Scientist: Which surface does this minibinder cover? The target is a phosphoglycolate phosphatase from Opitutae.

Target sequence: MSRVHPTRAVVFDLDGTLLNSLPLVLRAFTHAVAPFGGRPTMAMFATLGGPPERIFGDMVADPNQVPAALRRLHEYNLENQHQIEPFAGAVELLDVLAKRGIQMGVWTGRDRLSTEFLLDLHGLSTRFDSIVCGDDLDSHKPDSAGLVELLRQLDVPAAHALYVGDADVDVLGGVGANVDTILISQAREAQPAVASGAWRAVASPGEAYEWVMRCTAKVV

Starting binder: MRPRREMERYLRRLRSYLEALGFSEEDAEEIVSEARALAEAYGRARSSEERKTYIKEAIALLRGVDDPYEAFKFLWRAMRSAREYARALR

In silico complex, binder last:
């Protein structure tokens, strides 16, 4: 380990990091914007920040169509969002961190209502000491304000925190907050500036969880 | 105590929303009565599979309501409050 300070807090993104949600999110976004000319791709998620209200303005031809796209998104998610599951190993990691007395946070572009729904559905609503959602602030990833605010709520300095995300905007946000960031890049290549900014880049959520376990282990 | 009052407050908001959509007092009360039972059952659920079952039932209950997503937001907040209440009793 090259970290100088003990880890006191771990902050997680949700979609693509703790929740195996991105395939459903892609289908939901496609359902929502395709009638209005939008063509979302999995690759776009690496660079998208903020809630759908902000993002859809770039995906539909006419900004006046965003409310209709949002209604379509909400209807799709109502019928389907309950199908989202955590990645293998995610819940077990949170159990271990709780036993180790590590504070846990969530920094997500997902709106608060949807975030609380998914966490409660999986019995995780009380696992996190602080949560910052996409509609909580006027700023969004890659802007670091959400992570800075989350660490303020935890009362943990950046040097004692670890952030885990799966998007380029997560690394950029982590670097801007001076928080060591693990990037789950899967099969895609991160941009060179993103790759050099990540404390670790790993191919899978499971590998990221292993690094978190190593960084939070107590030395006797 | 506060989460139980919150549950009933969200159920009253659901009722008001249904009446604003044109439901009779009787029909709105029938839906709210079922919604209350679902929220209480959700609060007692011990697994994600049980919680998903009650979520599907809540969706089905509201499927005939215009803009069911808006109605669901009130019901979901009632369901969450019931779960907070159930935790407080343990």
């Amino acid at each position: 380990m090259s970290r100088v300070h003990p880890t006191r807090a771990v902050v997680f993104d949700l979609d693509g990091t703790l929740l195996n949600s991105l395939p459903l999110v892609l289908r939901a976004f496609t359902h929502a914007v395709a009638p209005f000319g939008g063509r979302p791709t999995m690759a776009m998620f690496a660079t998208l920040g903020g809630p759908p209200e902000r993002i859809f303005g770039d995906m539909v031809a006419d900004p006046n169509q965003v409310p209709a796209a949002l209604r379509r998104l909400h209807e799709y998610n109502l019928e389907n969002q309950h199908q989202i599951e955590p990645f293998a190993g995610a819940v077990e990691l949170l159990d271990v961190l709780a036993k180790r007395g590590i504070q846990m946070g969530v920094w997500t572009g997902r709106d608060r209502l949807s975030t609380e729904f998914l966490l409660d559905l999986h019995g995780l609503s009380t696992r996190f000491d602080s949560i910052v959602c996409g509609d909580d602030l006027d700023s969004h990833k890659p802007d670091s304000a959400g992570l800075v605010e989350l660490l303020r709520q935890l009362d943990v300095p950046a040097a004692h925190a670890l952030y885990v995300g799966d998007a380029d905007v997560d690394v950029l946000g982590g670097v801007g907050a001076n928080v060591d960031t693990i990037l789950i890049s899967q099969a895609r290549e991160a941009q060179p500036a993103v790759a050099s900014g990540a404390w670790r880049a790993v191919a899978s959520p499971g590998e990221a969880y292993e690094w978190v376990m190593r960084c939070t282990a107590k030395v006797v | 105590m506060r989460p139980r009052r919150e549950m009933e407050r969200y159920l009253r908001r659901l009722r008001s929303y249904l009446e604003a959509l044109g439901f009779s007092e009787e029909d709105a009360e029938e839906i709210v009565s079922e919604a209350r039972a679902l929220a209480e059952a959700y609060g007692r659920a011990r697994s994600s599979e049980e919680r998903k079952t009650y979520i599907k039932e809540a969706i089905a209950l509201l499927r005939g309501v215009d803009d069911p997503y808006e109605a669901f937001k009130f019901l979901w907040r009632a369901m969450r409050s019931a779960r907070e209440y159930a935790r407080a009793l343990r």

Colleague: It lies mainly across two target helices, one bearing His74, Leu78 and His82, the other Leu113, Phe117, Asp120 and Leu121. The binder meets them chiefly with its third and fourth helices. All the structures and effects here are computed predictions for that interface, not measurements.

Scientist: Take binder Trp76 to Tyr with Arg87 to Glu, both in helix 4. Trp76 rests on the target's Phe117 and Asp120. Arg87 forms a salt bridge with Asp120, hydrogen-bonds to Ser125 and touches Thr126.

Colleague: That mutant is predicted to bind far worse. Tyr76 lies against target Leu113 and Phe117, while Glu87 has no lasting contact. Swapping a positive charge for a negative one near Asp120 probably hurts, though either substitution could contribute.

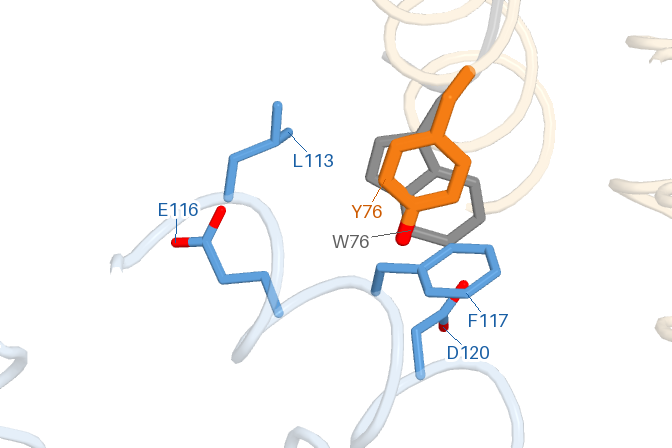
Binder Trp76 to Tyr near target Leu113, Phe117 and Asp120, with old side chains gray, new ones orange and target residues blue. Dashes in these pictures mark polar contacts in a single prediction; the discussion ignores those that don't recur across predictions.

Scientist: What about Trp76 to Phe with Ile55 to Val? Ile55, in binder helix 3, sits against target His82 and Phe117.

Colleague: A predicted gain, so this becomes the template, the design that further substitutions build on. Val55 keeps the same partners. Phe76 retains Phe117 and Asp120 and adds the target's Leu113 and Glu116. Smaller nonpolar side chains may let the helices settle together, but the credit can't be divided between them.

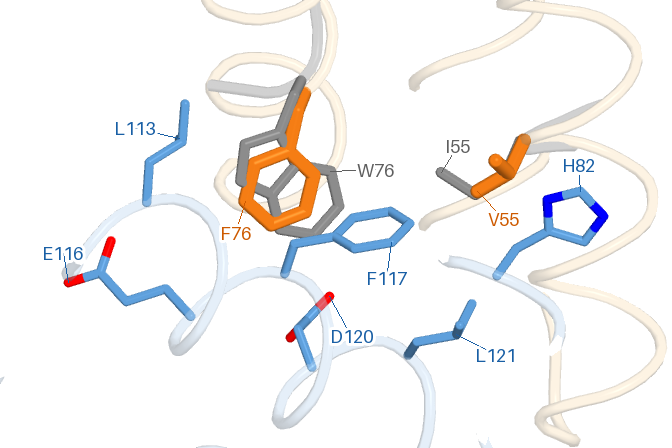
Binder Trp76 to Phe and Ile55 to Val, with target His82, Leu113, Phe117 and Asp120.

Scientist: Binder Tyr69, early in helix 4, leans on target His74. Suppose Tyr69 goes to His?

Colleague: Predicted binding is about the same, and the template stays. His69 also leans on His74, so either ring seems adequate.

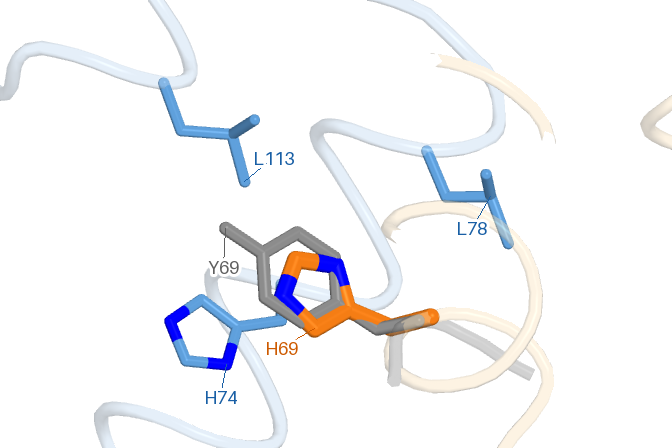
Binder Tyr69 to His beside target His74, Leu78 and Leu113.

Scientist: And Asp66 to Ala? In the template, this binder loop residue only grazes target Arg71.

Colleague: No real change is predicted, so Asp66 stays. Alanine has no stable contact, which suggests that the charge pairing at this edge adds little.

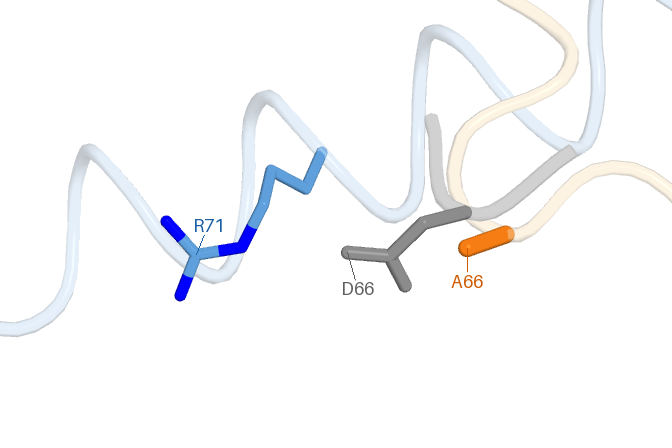
Binder Asp66 to Ala near target Arg71.

Scientist: Binder Arg83, in helix 4, presses against target Asp120 and forms a salt bridge with it. How does Arg83 to His fare?

Colleague: It is predicted to bind better and becomes the template. His83 hydrogen-bonds to Asp120 and stays snug against it. Binder Arg80 now touches Asp120 too, and binder Lys52 gains a hydrogen bond to the backbone of target His82. A compact hydrogen-bonding ring may fit here better than a long, flexible arginine, particularly with Arg87 already supplying positive charge.

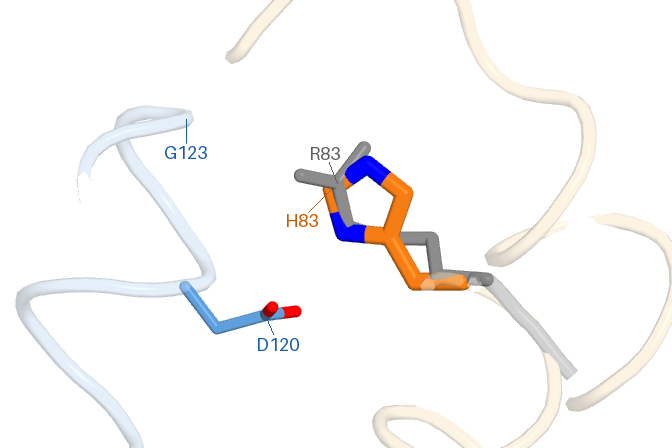
Binder Arg83 to His with target Asp120 and Gly123.

Scientist: Consider Tyr42 to His with Lys52 to Ser. Tyr42, in binder helix 2, hydrogen-bonds to target Asp120. Lys52, in helix 3, has that backbone bond, a salt bridge with target Glu85 and contact with Leu121.

Colleague: The predicted loss is large. His42 still bonds to Asp120, but Ser52 only brushes His82 and Leu121. Elsewhere, binder His83 loses its bond to Asp120, Phe76 loses touch with that residue, and Ser48 leaves target His122. Serine is probably too short to replace lysine, although His42 may also disturb the fit.

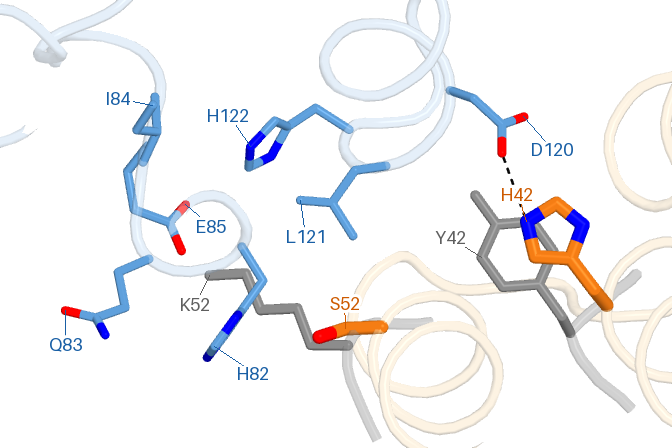
Binder Lys52 to Ser and Tyr42 to His, with target His82, Glu85, Asp120 and Leu121.

Scientist: The template's Tyr42 and His83 both hydrogen-bond to target Asp120. What happens with Tyr42 to Phe and His83 to Val?

Colleague: This mutant is predicted to bind much worse. Phe42 rests on Asp120 and Leu121 with no hydroxyl to offer, and Val83 makes no sustained contact. Binder Arg80 gains a salt bridge with Asp120, but Arg51 and Lys52 lose their bonds to the backbones of target Asp120 and His82. Covering a carboxylate while removing its hydrogen-bond partners is likely costly, though the substitutions aren't separated.

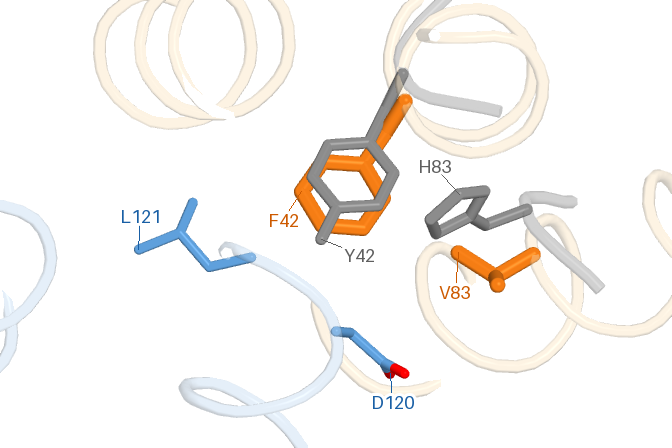
Binder Tyr42 to Phe and His83 to Val, with target Asp120 and Leu121.

Scientist: Now Lys56 to Glu with Tyr69 to His. Binder Lys56, in helix 3, lies against target His82, and Tyr69 against His74.

Colleague: The prediction is level with the template, which stands. Both contacts persist, and Glu56 adds a hydrogen bond to His82 while binder Lys52 loses its bond to that residue's backbone. The two may cancel.

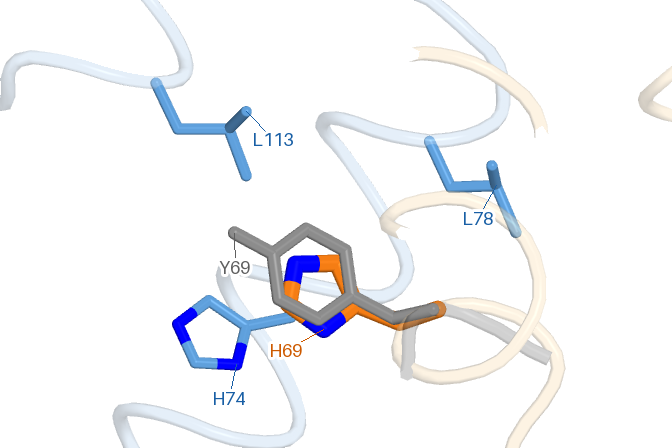
Binder Tyr69 to His with target His74, Leu78 and Leu113.

Scientist: How about Tyr69 to His alone on this template, again at the contact with target His74?

Colleague: Neither a predicted gain nor a loss. His69 keeps the contact, so the tyrosine hydroxyl looks dispensable.

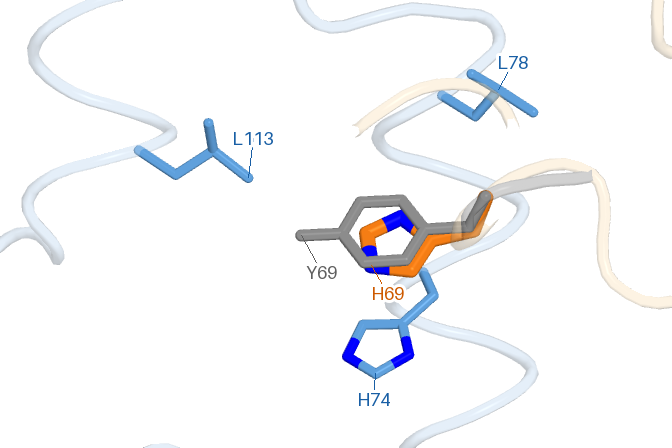
Binder Tyr69 to His near target His74 and Leu78.

Scientist: And Tyr69 to His paired with Glu30 to Arg? Glu30, in binder helix 2, has no regular target partner.

Colleague: Predicted binding hardly moves. His69 meets His74 as before, and Arg30 finds no partner either, so the reversed charge probably goes unfelt.

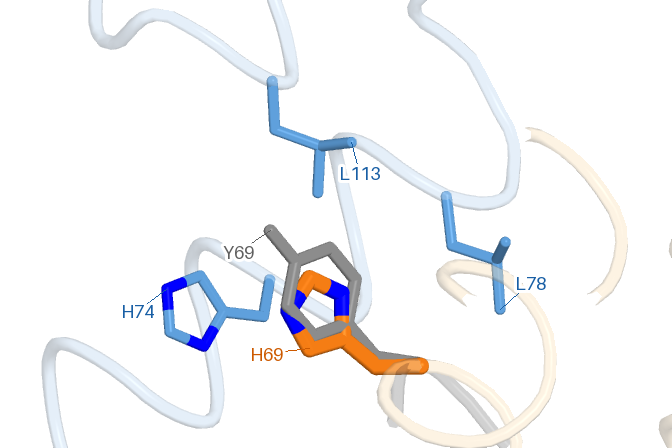
Binder Tyr69 to His alongside target His74, Leu78 and Leu113.

Scientist: What of Pro3 to Gly? The proline is in binder helix 1, clear of the target.

Colleague: It leaves the prediction essentially unchanged. Glycine loosens a backbone, but here it too is away from the interface.

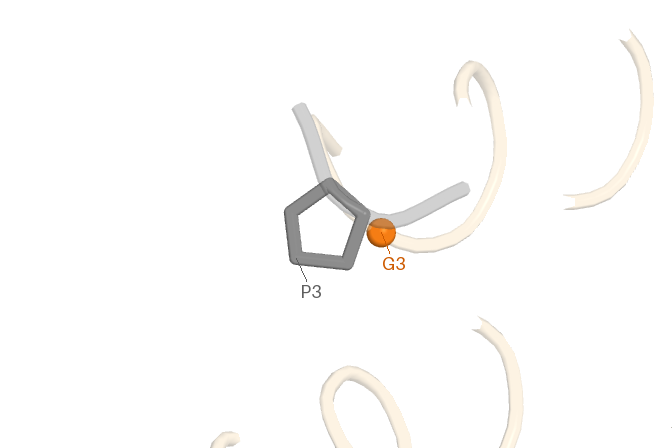
Binder Pro3 to Gly, with no target residue near enough to draw.

Scientist: Binder Phe76 nestles among target Leu113, Glu116, Phe117 and Asp120. What does Phe76 to Tyr do?

Colleague: That gives a predicted loss, so phenylalanine stays. Tyr76 keeps only Phe117. The added hydroxyl may be hard to accommodate in this largely nonpolar spot, shifting the ring. It could also have contributed to the earlier predicted loss with Glu87.

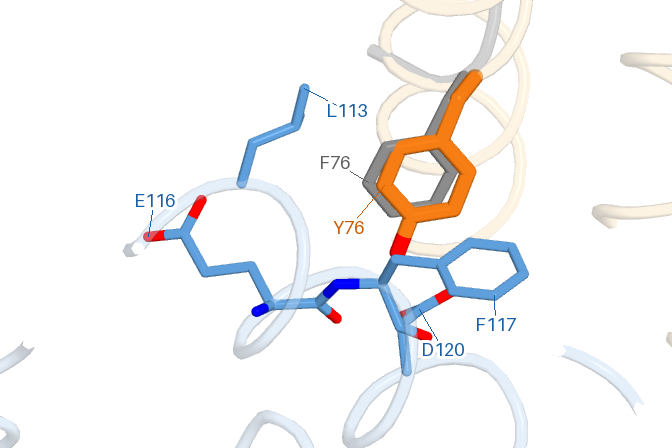
Binder Phe76 to Tyr among target Leu113, Glu116, Phe117 and Asp120.

Scientist: What about Lys56 to Glu by itself, where the lysine touches target His82?

Colleague: It is predicted to bind about as well as the template. Again Glu56 gains a hydrogen bond to His82 and binder Lys52 loses one. This position seems to accept either charge.

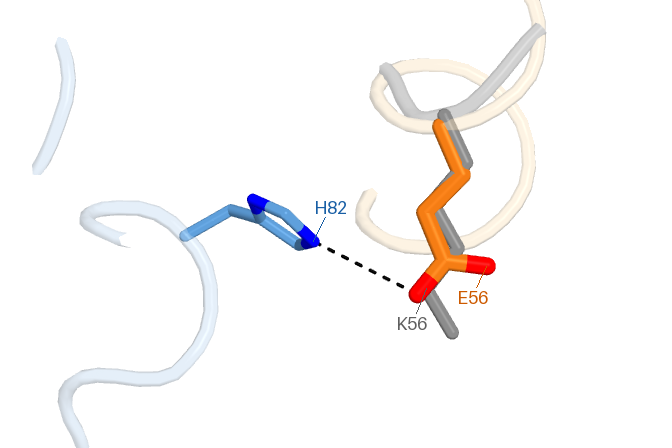
Binder Lys56 to Glu beside target His82.

Scientist: The template's Arg87 forms a salt bridge with target Asp120. And if Arg87 goes to Tyr?

Colleague: The mutant is predicted to bind worse and is dropped. Tyr87 merely skims target Thr126. Like glutamate, tyrosine can't supply the salt bridge, so positive charge with a long reach appears to matter here.

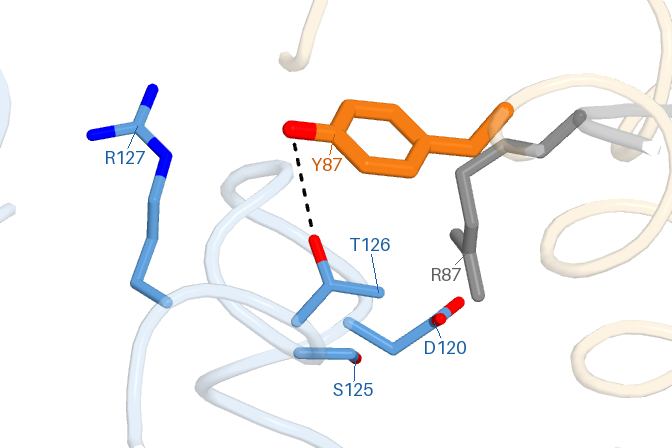
Binder Arg87 to Tyr with target Asp120, Ser125 and Thr126.

Scientist: Take Ala58 to Ser, in binder helix 3, with Gly64 to Ala, in the following loop. Neither residue holds a target contact.

Colleague: The predicted result is a draw, and the template remains. The new residues don't engage the target either, which likely explains it.

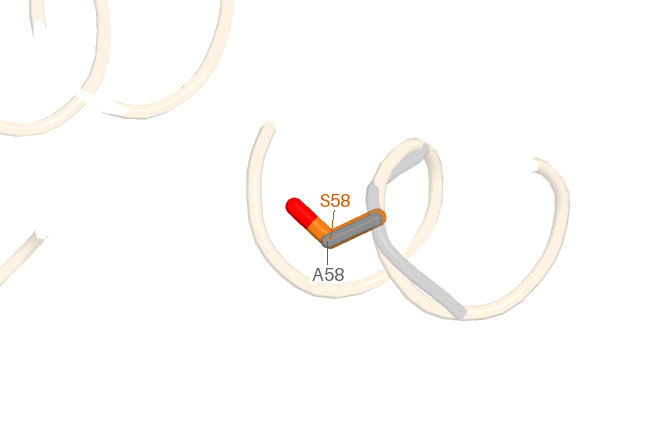
Binder Ala58 to Ser, with no target residue close enough to show.

Scientist: Back at binder Phe76, against target Leu113, Glu116, Phe117 and Asp120, what about Phe76 to Ile?

Colleague: No appreciable difference is predicted, so Phe76 stays. Ile76 keeps Leu113 and Phe117, and binder Arg77 now touches Leu113 as well. Taken with the tyrosine result, this suggests that a nonpolar side chain matters more than an aromatic ring.

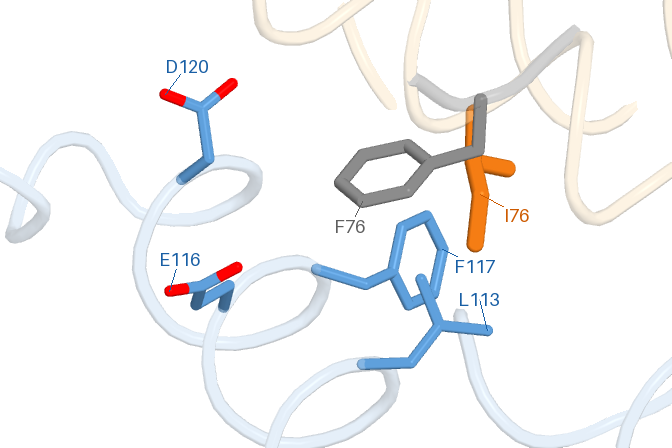
Binder Phe76 to Ile among target Leu113, Glu116, Phe117 and Asp120.

Scientist: And Ala37 to Arg with Lys56 to Glu? Ala37, in binder helix 2, is off the interface, while Lys56 touches target His82.

Colleague: Predicted binding holds steady, and neither is kept. Arg37 stays off the interface. Glu56 hydrogen-bonds to His82, and binder Lys52 also settles against that histidine. An extra hydrogen bond may add little when it replaces bonds to water.

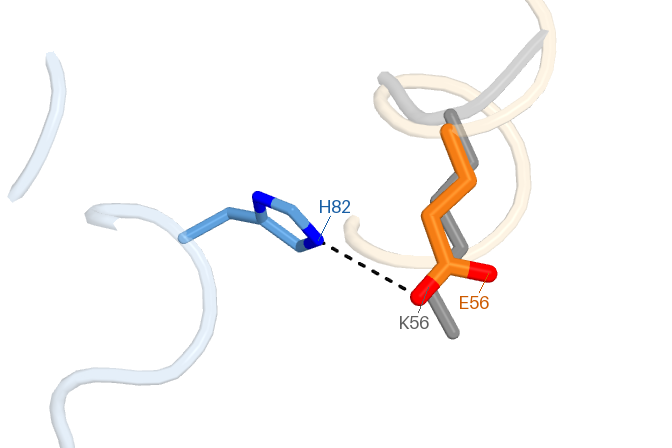
Binder Lys56 to Glu next to target His82.

Scientist: Which design comes out best overall?

Colleague: The template carrying Ile55 to Val, Trp76 to Phe and Arg83 to His. It shows a large predicted gain over the start, with a confidently modelled interface.

Final binder: MRPRREMERYLRRLRSYLEALGFSEEDAEEIVSEARALAEAYGRARSSEERKTYVKEAIALLRGVDDPYEAFKFLFRAMRSAHEYARALR

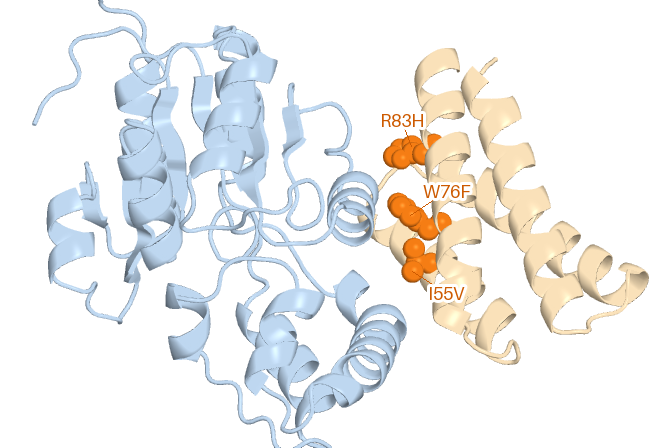
The whole final complex, with the target pale blue, the binder pale orange and side chains that differ from the start as orange spheres.

Scientist: So what does this target want from a binder?

Colleague: The predictions favor nonpolar cover over target Leu78, Leu113 and Phe117, supplied by binder Val55, Ile59, Pro68, Phe72 and either Phe or Ile at 76. Around target Asp120 they favor hydrogen-bond donors and positive charge: binder Tyr42, His83 and Arg87, with Arg51 bonding to the backbone. They also favor keeping the long binder Lys52, which reaches target His82, Glu85 and Leu121, although it and Tyr42 change only in paired substitutions. Binder positions 56, 66 and 69 tolerate the replacements tried. The predictions argue against tyrosine at 76, against losing the positive charge at 87, and against stripping Asp120 of its hydrogen-bond partners.